Redesigning a nanobody against a Rieske domain-containing protein

The target is a Rieske domain-containing protein with this sequence: MPNWYKVAKISDLKIGEGKTVDIHGKPIALFNNGGTFQAIDNTCPHRGGSLGEGKLKENCVVCPLHQWTFNLETGQNIRNTAVKLNVYPTKIEGEEVWIEI

The binder, a nanobody numbered sequentially like the target, starts as: QVQLVESGGGLVQAGGSLRLSCAASGSTSSIYAYGWYRQAPGKERELVAAINRRDDDTYYADSVKGRFTISRDNAKNTVYLQMNSLKPEDTAVYYCAAATIGSNGPYWGQGTQVTVSS

In silico complex, binder last:
């Protein structure tokens, strides 16, 4: 059964920024895309780069290690769509950001 | 509970300028950020510019830095996108968005077409 987890305040993350959050030992990359928060698996499958430390570009995140690029809505690598990360629902309640896993 | 109405789109020659407007109505006190997004055919919707309503901090995509300026008019609940030095690759439907406390995503406007001819 999926559960909602409080992971951040909206003020913790400026528009255009990402961070890594931990939910029971599971690293999740969280991004503030224009005020909408989006969440995906944190670990880049190429060489384990931290996607929460990556750059947000055009509704995608660019992995900081070797620039593998993932769409934040689908989780797919833009050059090889067979490579896909999990995408997690988010919501804002009060001033808190929540992720469902 | 928030409505957004865009205006100002149209056809313009490369190198020209347009100013988009987005008027917000409804529960506007819940808005903490405005964004302008664009989507060209066959491409991902992208954030172009955003403004934090609380401190007026701004964000610009690298592709538009130095050419586009986001601003807002506090008294009119209106956000603007001044687009200068337009290029054919700026051609897209432009959407206004308002991020609000208590929702699971932004409110969207209907979109306005911008076409830049070479």
């Amino acid at each position: 059964m999926p559960n909602w987890y409080k992971v951040a305040k909206i003020s913790d993350l400026k528009i255009g920024e990402g961070k890594t959050v931990d939910i029971h030992g599971k690293p999740i990359a969280l991004f503030n895309n224009g005020g909408t928060f989006q969440a995906i698996d944190n670990t880049c499958p190429h060489r384990g780069g931290s996607l929460g430390e990556g750059k947000l570009k055009e509704n995608c995140v660019v992995c900081p290690l070797h620039q593998w690029t993932f769409n934040l809505e689908t989780g797919q690598n833009i050059r090889n769509t067979a490579v896909k990360l999990n995408v997690y629902p988010t919501k804002i309640e009060g001033e808190e950001v929540w992720i469902e896993i | 509970q928030v409505q957004l109405v865009e205006s100002g789109g149209g056809l313009v020659q490369a190198g020209g300028s347009l100013r988009l407007s987005c008027a917000a109505s409804g529960s506007t006190s819940s808005i903490y950020a405005y964004g302008w997004y664009r989507q060209a055919p066959g491409k991902e919707r992208e954030l172009v510019a955003a403004i934090n309503r609380r401190d007026d901090d701004t964000y610009y995509a690298d592709s538009v830095k130095g050419r586009f300026t986001i601003s807002r008019d506090n008294a009119k609940n209106t956000v603007y996108l001044q687009m200068n030095s337009l290029k054919p690759e700026d051609t897209a439907v432009y959407y206004c968005a308002a991020a609000t406390i208590g929702s699971n995503g932004p409110y969207w406007g209907q979109g306005t077409q911008v076409t830049v001819s070479s």

All structures and binding outcomes here are computed predictions, and none comes from an experiment.

The first variant is Y32H. In the binder's CDR1, Tyr32 lies against the target's Ile10, Gly35 and Ile92 and hydrogen-bonds to the Gly35 backbone. With this edit the complex is predicted to be more stable, and the variant becomes the current lead. His32 gives up Ile92 but keeps the other contacts, including the hydrogen bond, so a smaller polar ring may fit this spot better.

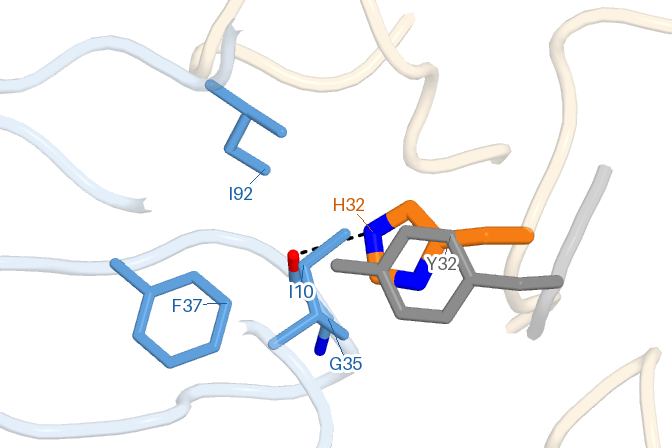
Y32H beside target Ile10, Gly35, Phe37 and Ile92, with the old side chain gray, the new one orange and target residues blue. The close-ups each come from a single predicted structure, whose polar contacts are dashed; the text goes by what most predictions agree on, which may be fewer bonds.

S103G+G105R alters CDR3, where Ser103 grazes the target's Ile92 and Gly105 grazes its Thr36. Bearing both edits, the binder is expected to bind with about unchanged strength, and neither is kept. Gly103 stays marginal and Arg105 finds no lasting partner, though the pairing could hide opposing effects.

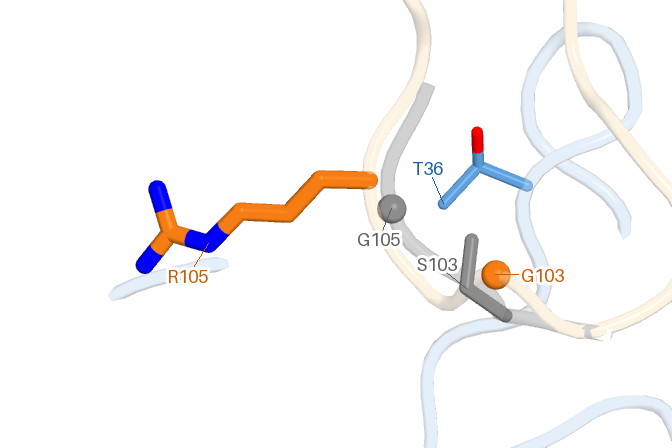
S103G+G105R, shown with target Thr36.

Y59R replaces a CDR2 tyrosine that rests on the target's Ile15 and Gly16. The prediction is a poorer binder than the current lead, so Tyr59 stays. Arg59 keeps both contacts and also reaches target Leu56, hydrogen-bonding to its backbone. A flat ring probably covers this patch better than a flexible, charged chain, despite the added bond.

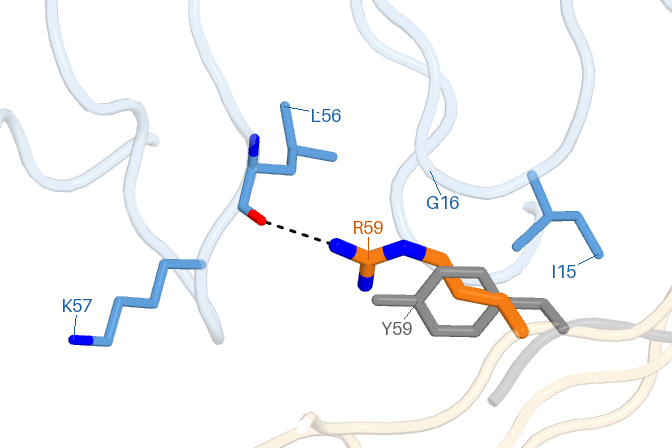
Y59R near target Ile15, Gly16, Leu56 and Lys57.

T100I changes a CDR3 threonine that only brushes the target's Ile92. For predicted binding the edit is detrimental, and it is dropped. Ile100 makes no persistent contact, so it may add hydrophobic surface with nothing to bury it against.

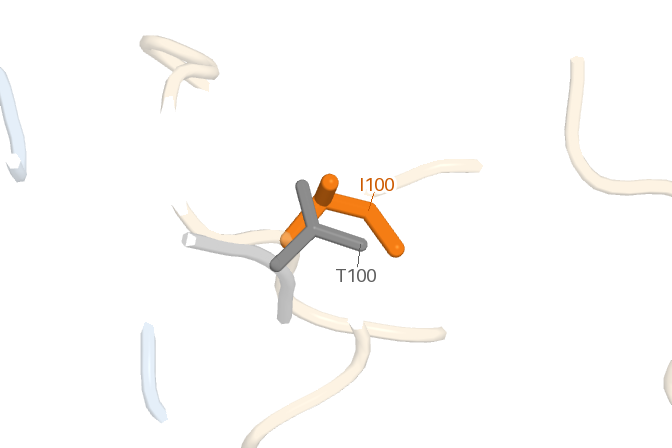
T100I, with no target residue near enough to draw.

A33V+A99V enlarges two alanines. Ala33 in CDR1 skims the target's Ile15, Gly34 and Gly35, while Ala99 in CDR3 sits against Gly35. Modelled binding is enhanced, and this variant becomes the current lead. Val33 now fits closely against the residues that alanine skimmed, and Val99 retains Gly35. Elsewhere in the binder, Asp57 settles against target Lys14 and Ile15 and bonds to the Ile15 backbone, while Pro106 leaves target Thr36. The valines plausibly fill space over the target's glycines, although their separate contributions are unknown.

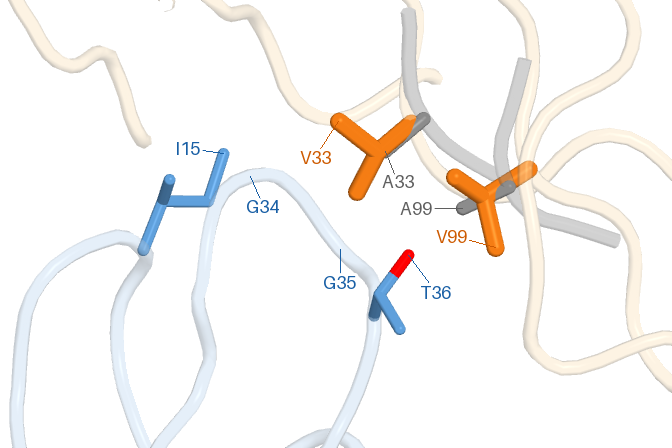
A33V+A99V with target Ile15, Gly34, Gly35 and Thr36.

V99H puts a ring in place of the new valine that meets target Gly35. In the computed complex, this variant binds far less favorably than the current lead and is set aside. His99 touches Gly34 and Gly35 and hydrogen-bonds to the Gly34 backbone and to Thr36. However, the binder's Val33 loses Gly34, and its Asp57 loses both the Lys14 contact and the bond to Ile15. The larger side chain seems to push neighboring loops out of position.

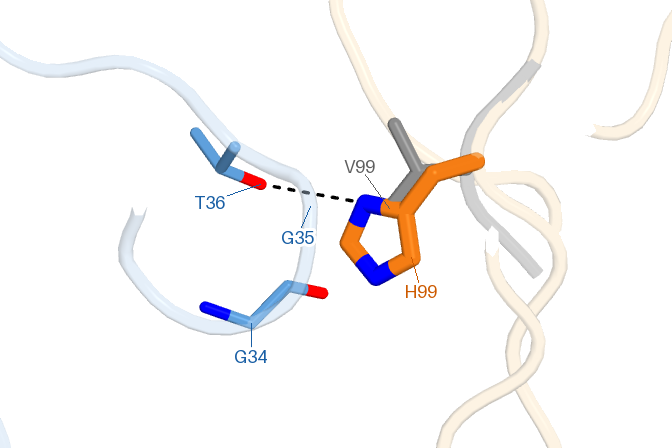
V99H beside target Gly34, Gly35 and Thr36.

V99Q offers target Gly35 a flexible amide instead of the same valine. If the binder acquires it, the complex is predicted to be much less stable, so Val99 remains. Gln99 contacts Gly35 and Thr36 and hydrogen-bonds to the latter, but the binder's Asp57 comes away from target Lys14 and Ile15. As with histidine, a local bond apparently cannot repay a disturbed fit.

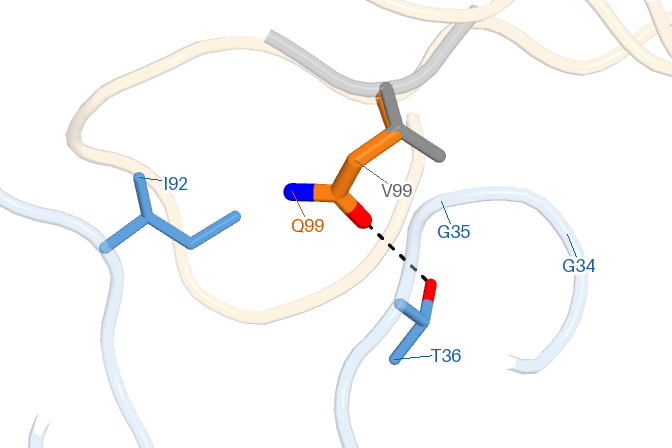
V99Q with target Gly34, Gly35, Thr36 and Ile92.

G105R now appears alone, at the CDR3 glycine that lightly meets target Thr36. With this edit the binder is expected to bind more strongly, and it becomes the current lead. Arg105 also only grazes Thr36, so the contacts do not explain the gain. Its earlier neutral showing came alongside S103G and before the two valines, and either difference could matter.

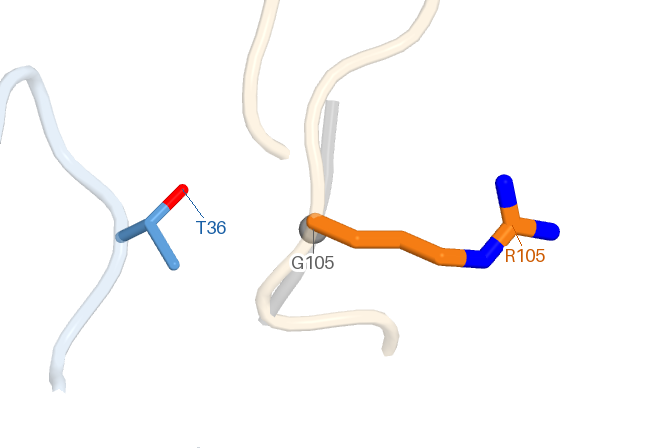
G105R next to target Thr36.

R54G+V99T changes Arg54 in CDR2, which forms a salt bridge with target Glu95, and Val99, which lies against target Gly35. The result is likely a poorer binder than the current lead, by prediction, and both edits are discarded. Gly54 has no stable contact, Thr99 keeps Gly35, and the binder's Asp57 no longer rests on Ile15. Losing the salt bridge is a plausible cause, but a polar group at position 99 may share the blame.

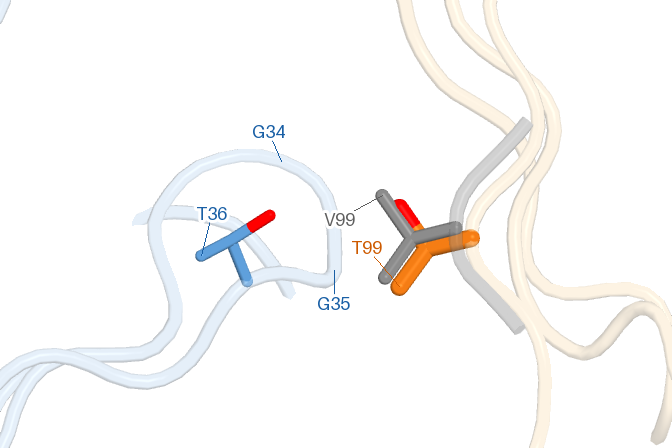
The V99T edit with target Gly34, Gly35 and Thr36.

G102Y+S103R adds bulk to CDR3, where Gly102 just reaches target Ile92 and Ser103 has no consistent partner in the current lead. For computed binding the pair is beneficial, and it is carried forward. Tyr102 brushes Ile92 and Gly94, and Arg103 brushes Ile92. The larger changes involve their neighbors: Ile101 gains a backbone-to-backbone hydrogen bond with target Gly94, while Asn104 gains contact with target Lys91 and gives up a hydrogen bond to Thr90. The edits may together shape the loop to lie along this target strand.

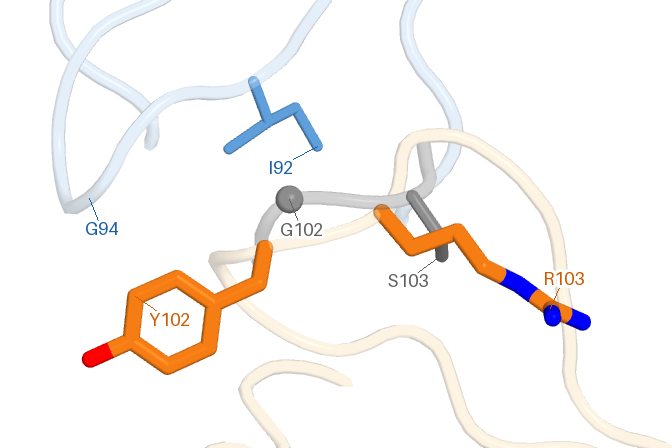
G102Y+S103R near target Ile92 and Gly94.

D57Y replaces the CDR2 aspartate that contacts target Lys14 and Ile15 and bonds to the Ile15 backbone. Predicted binding is roughly preserved, and the current lead stands. Tyr57 touches both residues without the hydrogen bond, suggesting that the bond is dispensable or that the ring compensates.

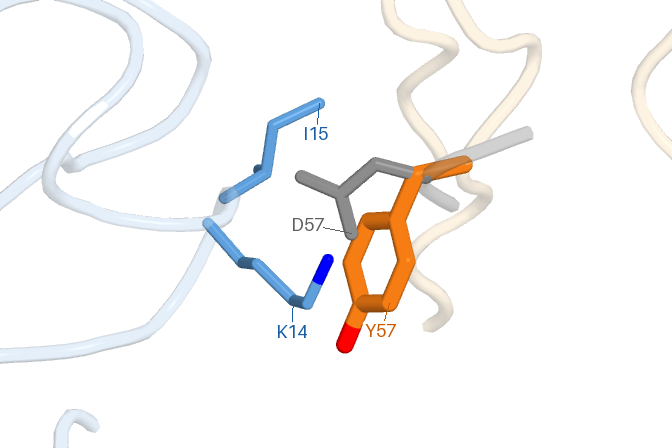
D57Y beside target Lys14 and Ile15.

V99Y+N104S changes two CDR3 residues. Val99 meets target Gly35, while Asn104 hydrogen-bonds to the backbone of target Phe37 and Thr90 and nestles against Phe37, Lys91 and Ile92. In the model, this variant binds far less favorably than the current lead and is rejected. Its placement on the target is too uncertain to describe new contacts. Tyrosine may crowd position 99 and serine may be too short to replace asparagine, but the effects cannot be separated.

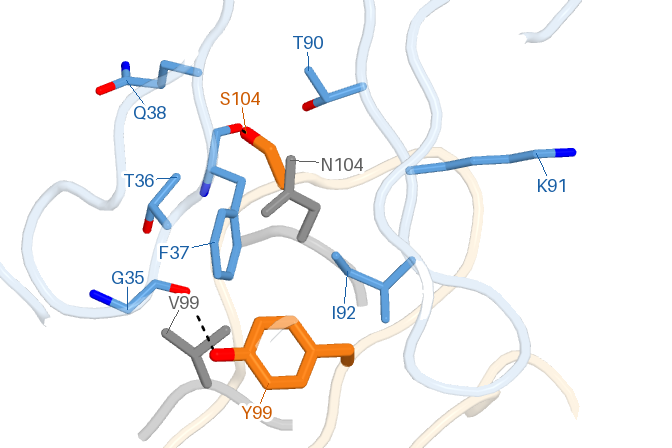
V99Y+N104S with target Gly35, Thr36, Phe37, Gln38, Thr90, Lys91 and Ile92.

Y102N+N104Q replaces Tyr102, which skims target Ile92 and Gly94, and lengthens Asn104, with its bonds to the Phe37 and Thr90 backbone. With these edits the complex is predicted to be much less stable, and neither is adopted. Asn102 touches the target only lightly, from Ile92 to Gly94. Gln104 retains just Lys91, and the binder's Ile101 loses its hold on Gly94. An extra methylene probably misplaces the amide, though removing the tyrosine may also unsettle the loop.

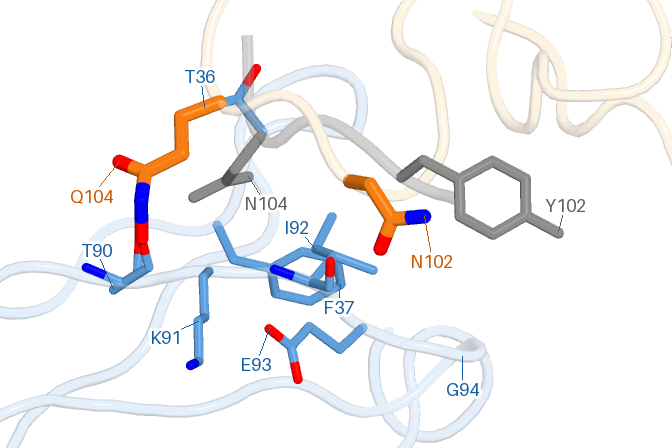
Y102N+N104Q with target Thr36, Phe37 and the stretch from Thr90 to Gly94.

R103L exchanges the CDR3 arginine at the fringe of target Ile92. Bearing this edit, the binder is expected to bind about as strongly as before, and Arg103 is retained. Leu103 makes no lasting contact, so the positive charge here seems to matter little.

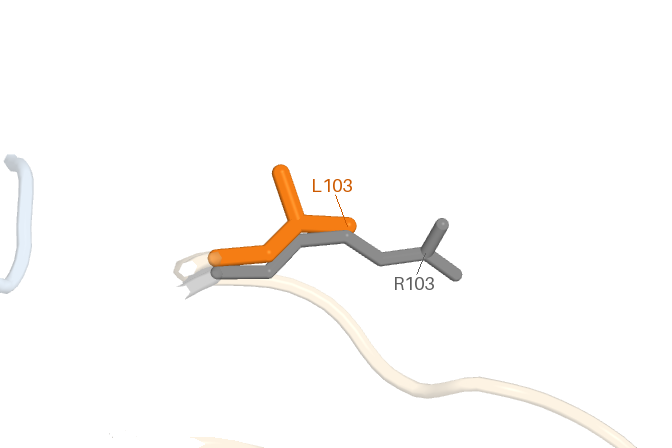
R103L, with no target residue close enough to show.

D57Q removes the charge from the aspartate that lies against target Lys14 and Ile15. The prediction is a binder on par with the current lead, which stays in place. Gln57 keeps both contacts and the bond to the Ile15 backbone. Like tyrosine, it suggests that this position needs no negative charge.

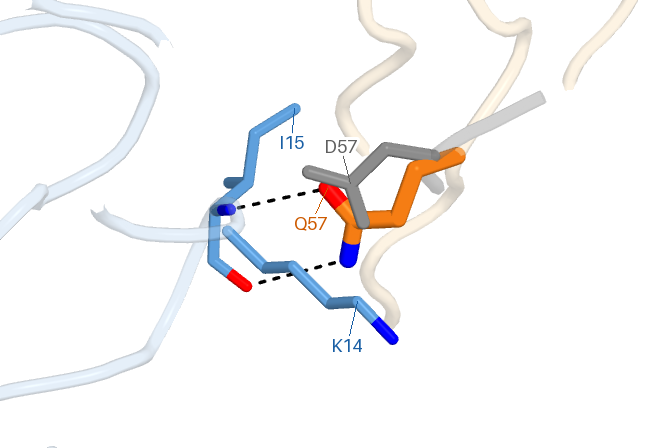
D57Q beside target Lys14 and Ile15.

D57E+N104P lengthens that same aspartate and puts proline in place of the asparagine bonded to target Phe37 and Thr90. For predicted binding the pair is strongly detrimental, and it is not kept. Glu57 forms a salt bridge with Lys14 but leaves Ile15, and Pro104 only grazes Thr36 and Thr90. The binder's Val33 also loses Gly34, and its Ile101 loses Gly94. Proline cannot donate hydrogen bonds and position 57 tolerates other edits, so N104P is the likelier cause, although it is not tested alone.

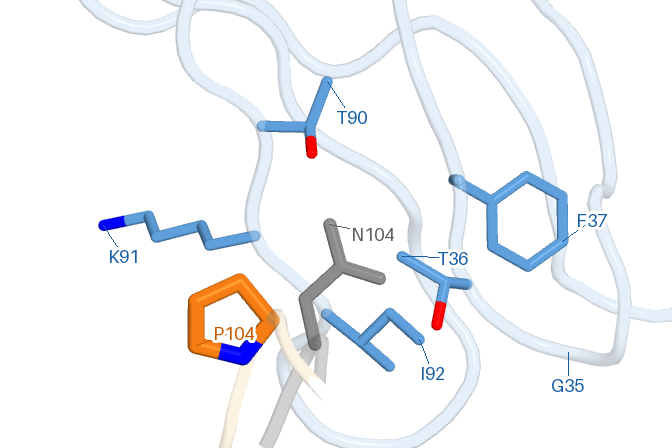
The N104P edit with target Gly35, Thr36, Phe37, Thr90, Lys91 and Ile92.

The best design overall carries Y32H+A33V+A99V+G102Y+S103R+G105R. It is predicted to bind far better than the starting nanobody, with a confidently modelled interface.

Its sequence is: QVQLVESGGGLVQAGGSLRLSCAASGSTSSIHVYGWYRQAPGKERELVAAINRRDDDTYYADSVKGRFTISRDNAKNTVYLQMNSLKPEDTAVYYCAAVTIYRNRPYWGQGTQVTVSS

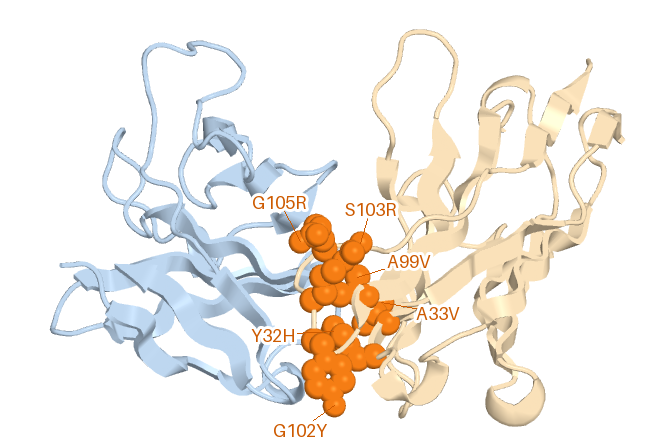
The final complex, with the target pale blue, the binder pale orange and side chains that differ from the start as orange spheres.

The predictions favor a close, compact fit over the target's Gly34 and Gly35, with histidine at binder position 32 and valines at 33 and 99. Around target Ile15 they favor keeping the aromatic Tyr59, whereas binder position 57 accepts aspartate, glutamine or tyrosine. In CDR3 they favor Asn104, bonded to the target backbone at Phe37 and Thr90, and a loop that brings the Ile101 backbone to target Gly94. Tyr102 with Arg103 supports that arrangement, though leucine also serves at 103, and Arg105 helps for reasons the contacts do not reveal. The salt bridge from binder Arg54 to target Glu95 appears worth keeping, while that from binder Asp62 to target Lys55 is untested.

The predictions disfavor side chains larger than valine at 99, arginine at 59 and isoleucine at 100, and every variant that replaces Asn104 fares much worse, although always with a second edit. On this target, a new hydrogen bond or salt bridge does not appear to be worth disturbing the surrounding fit.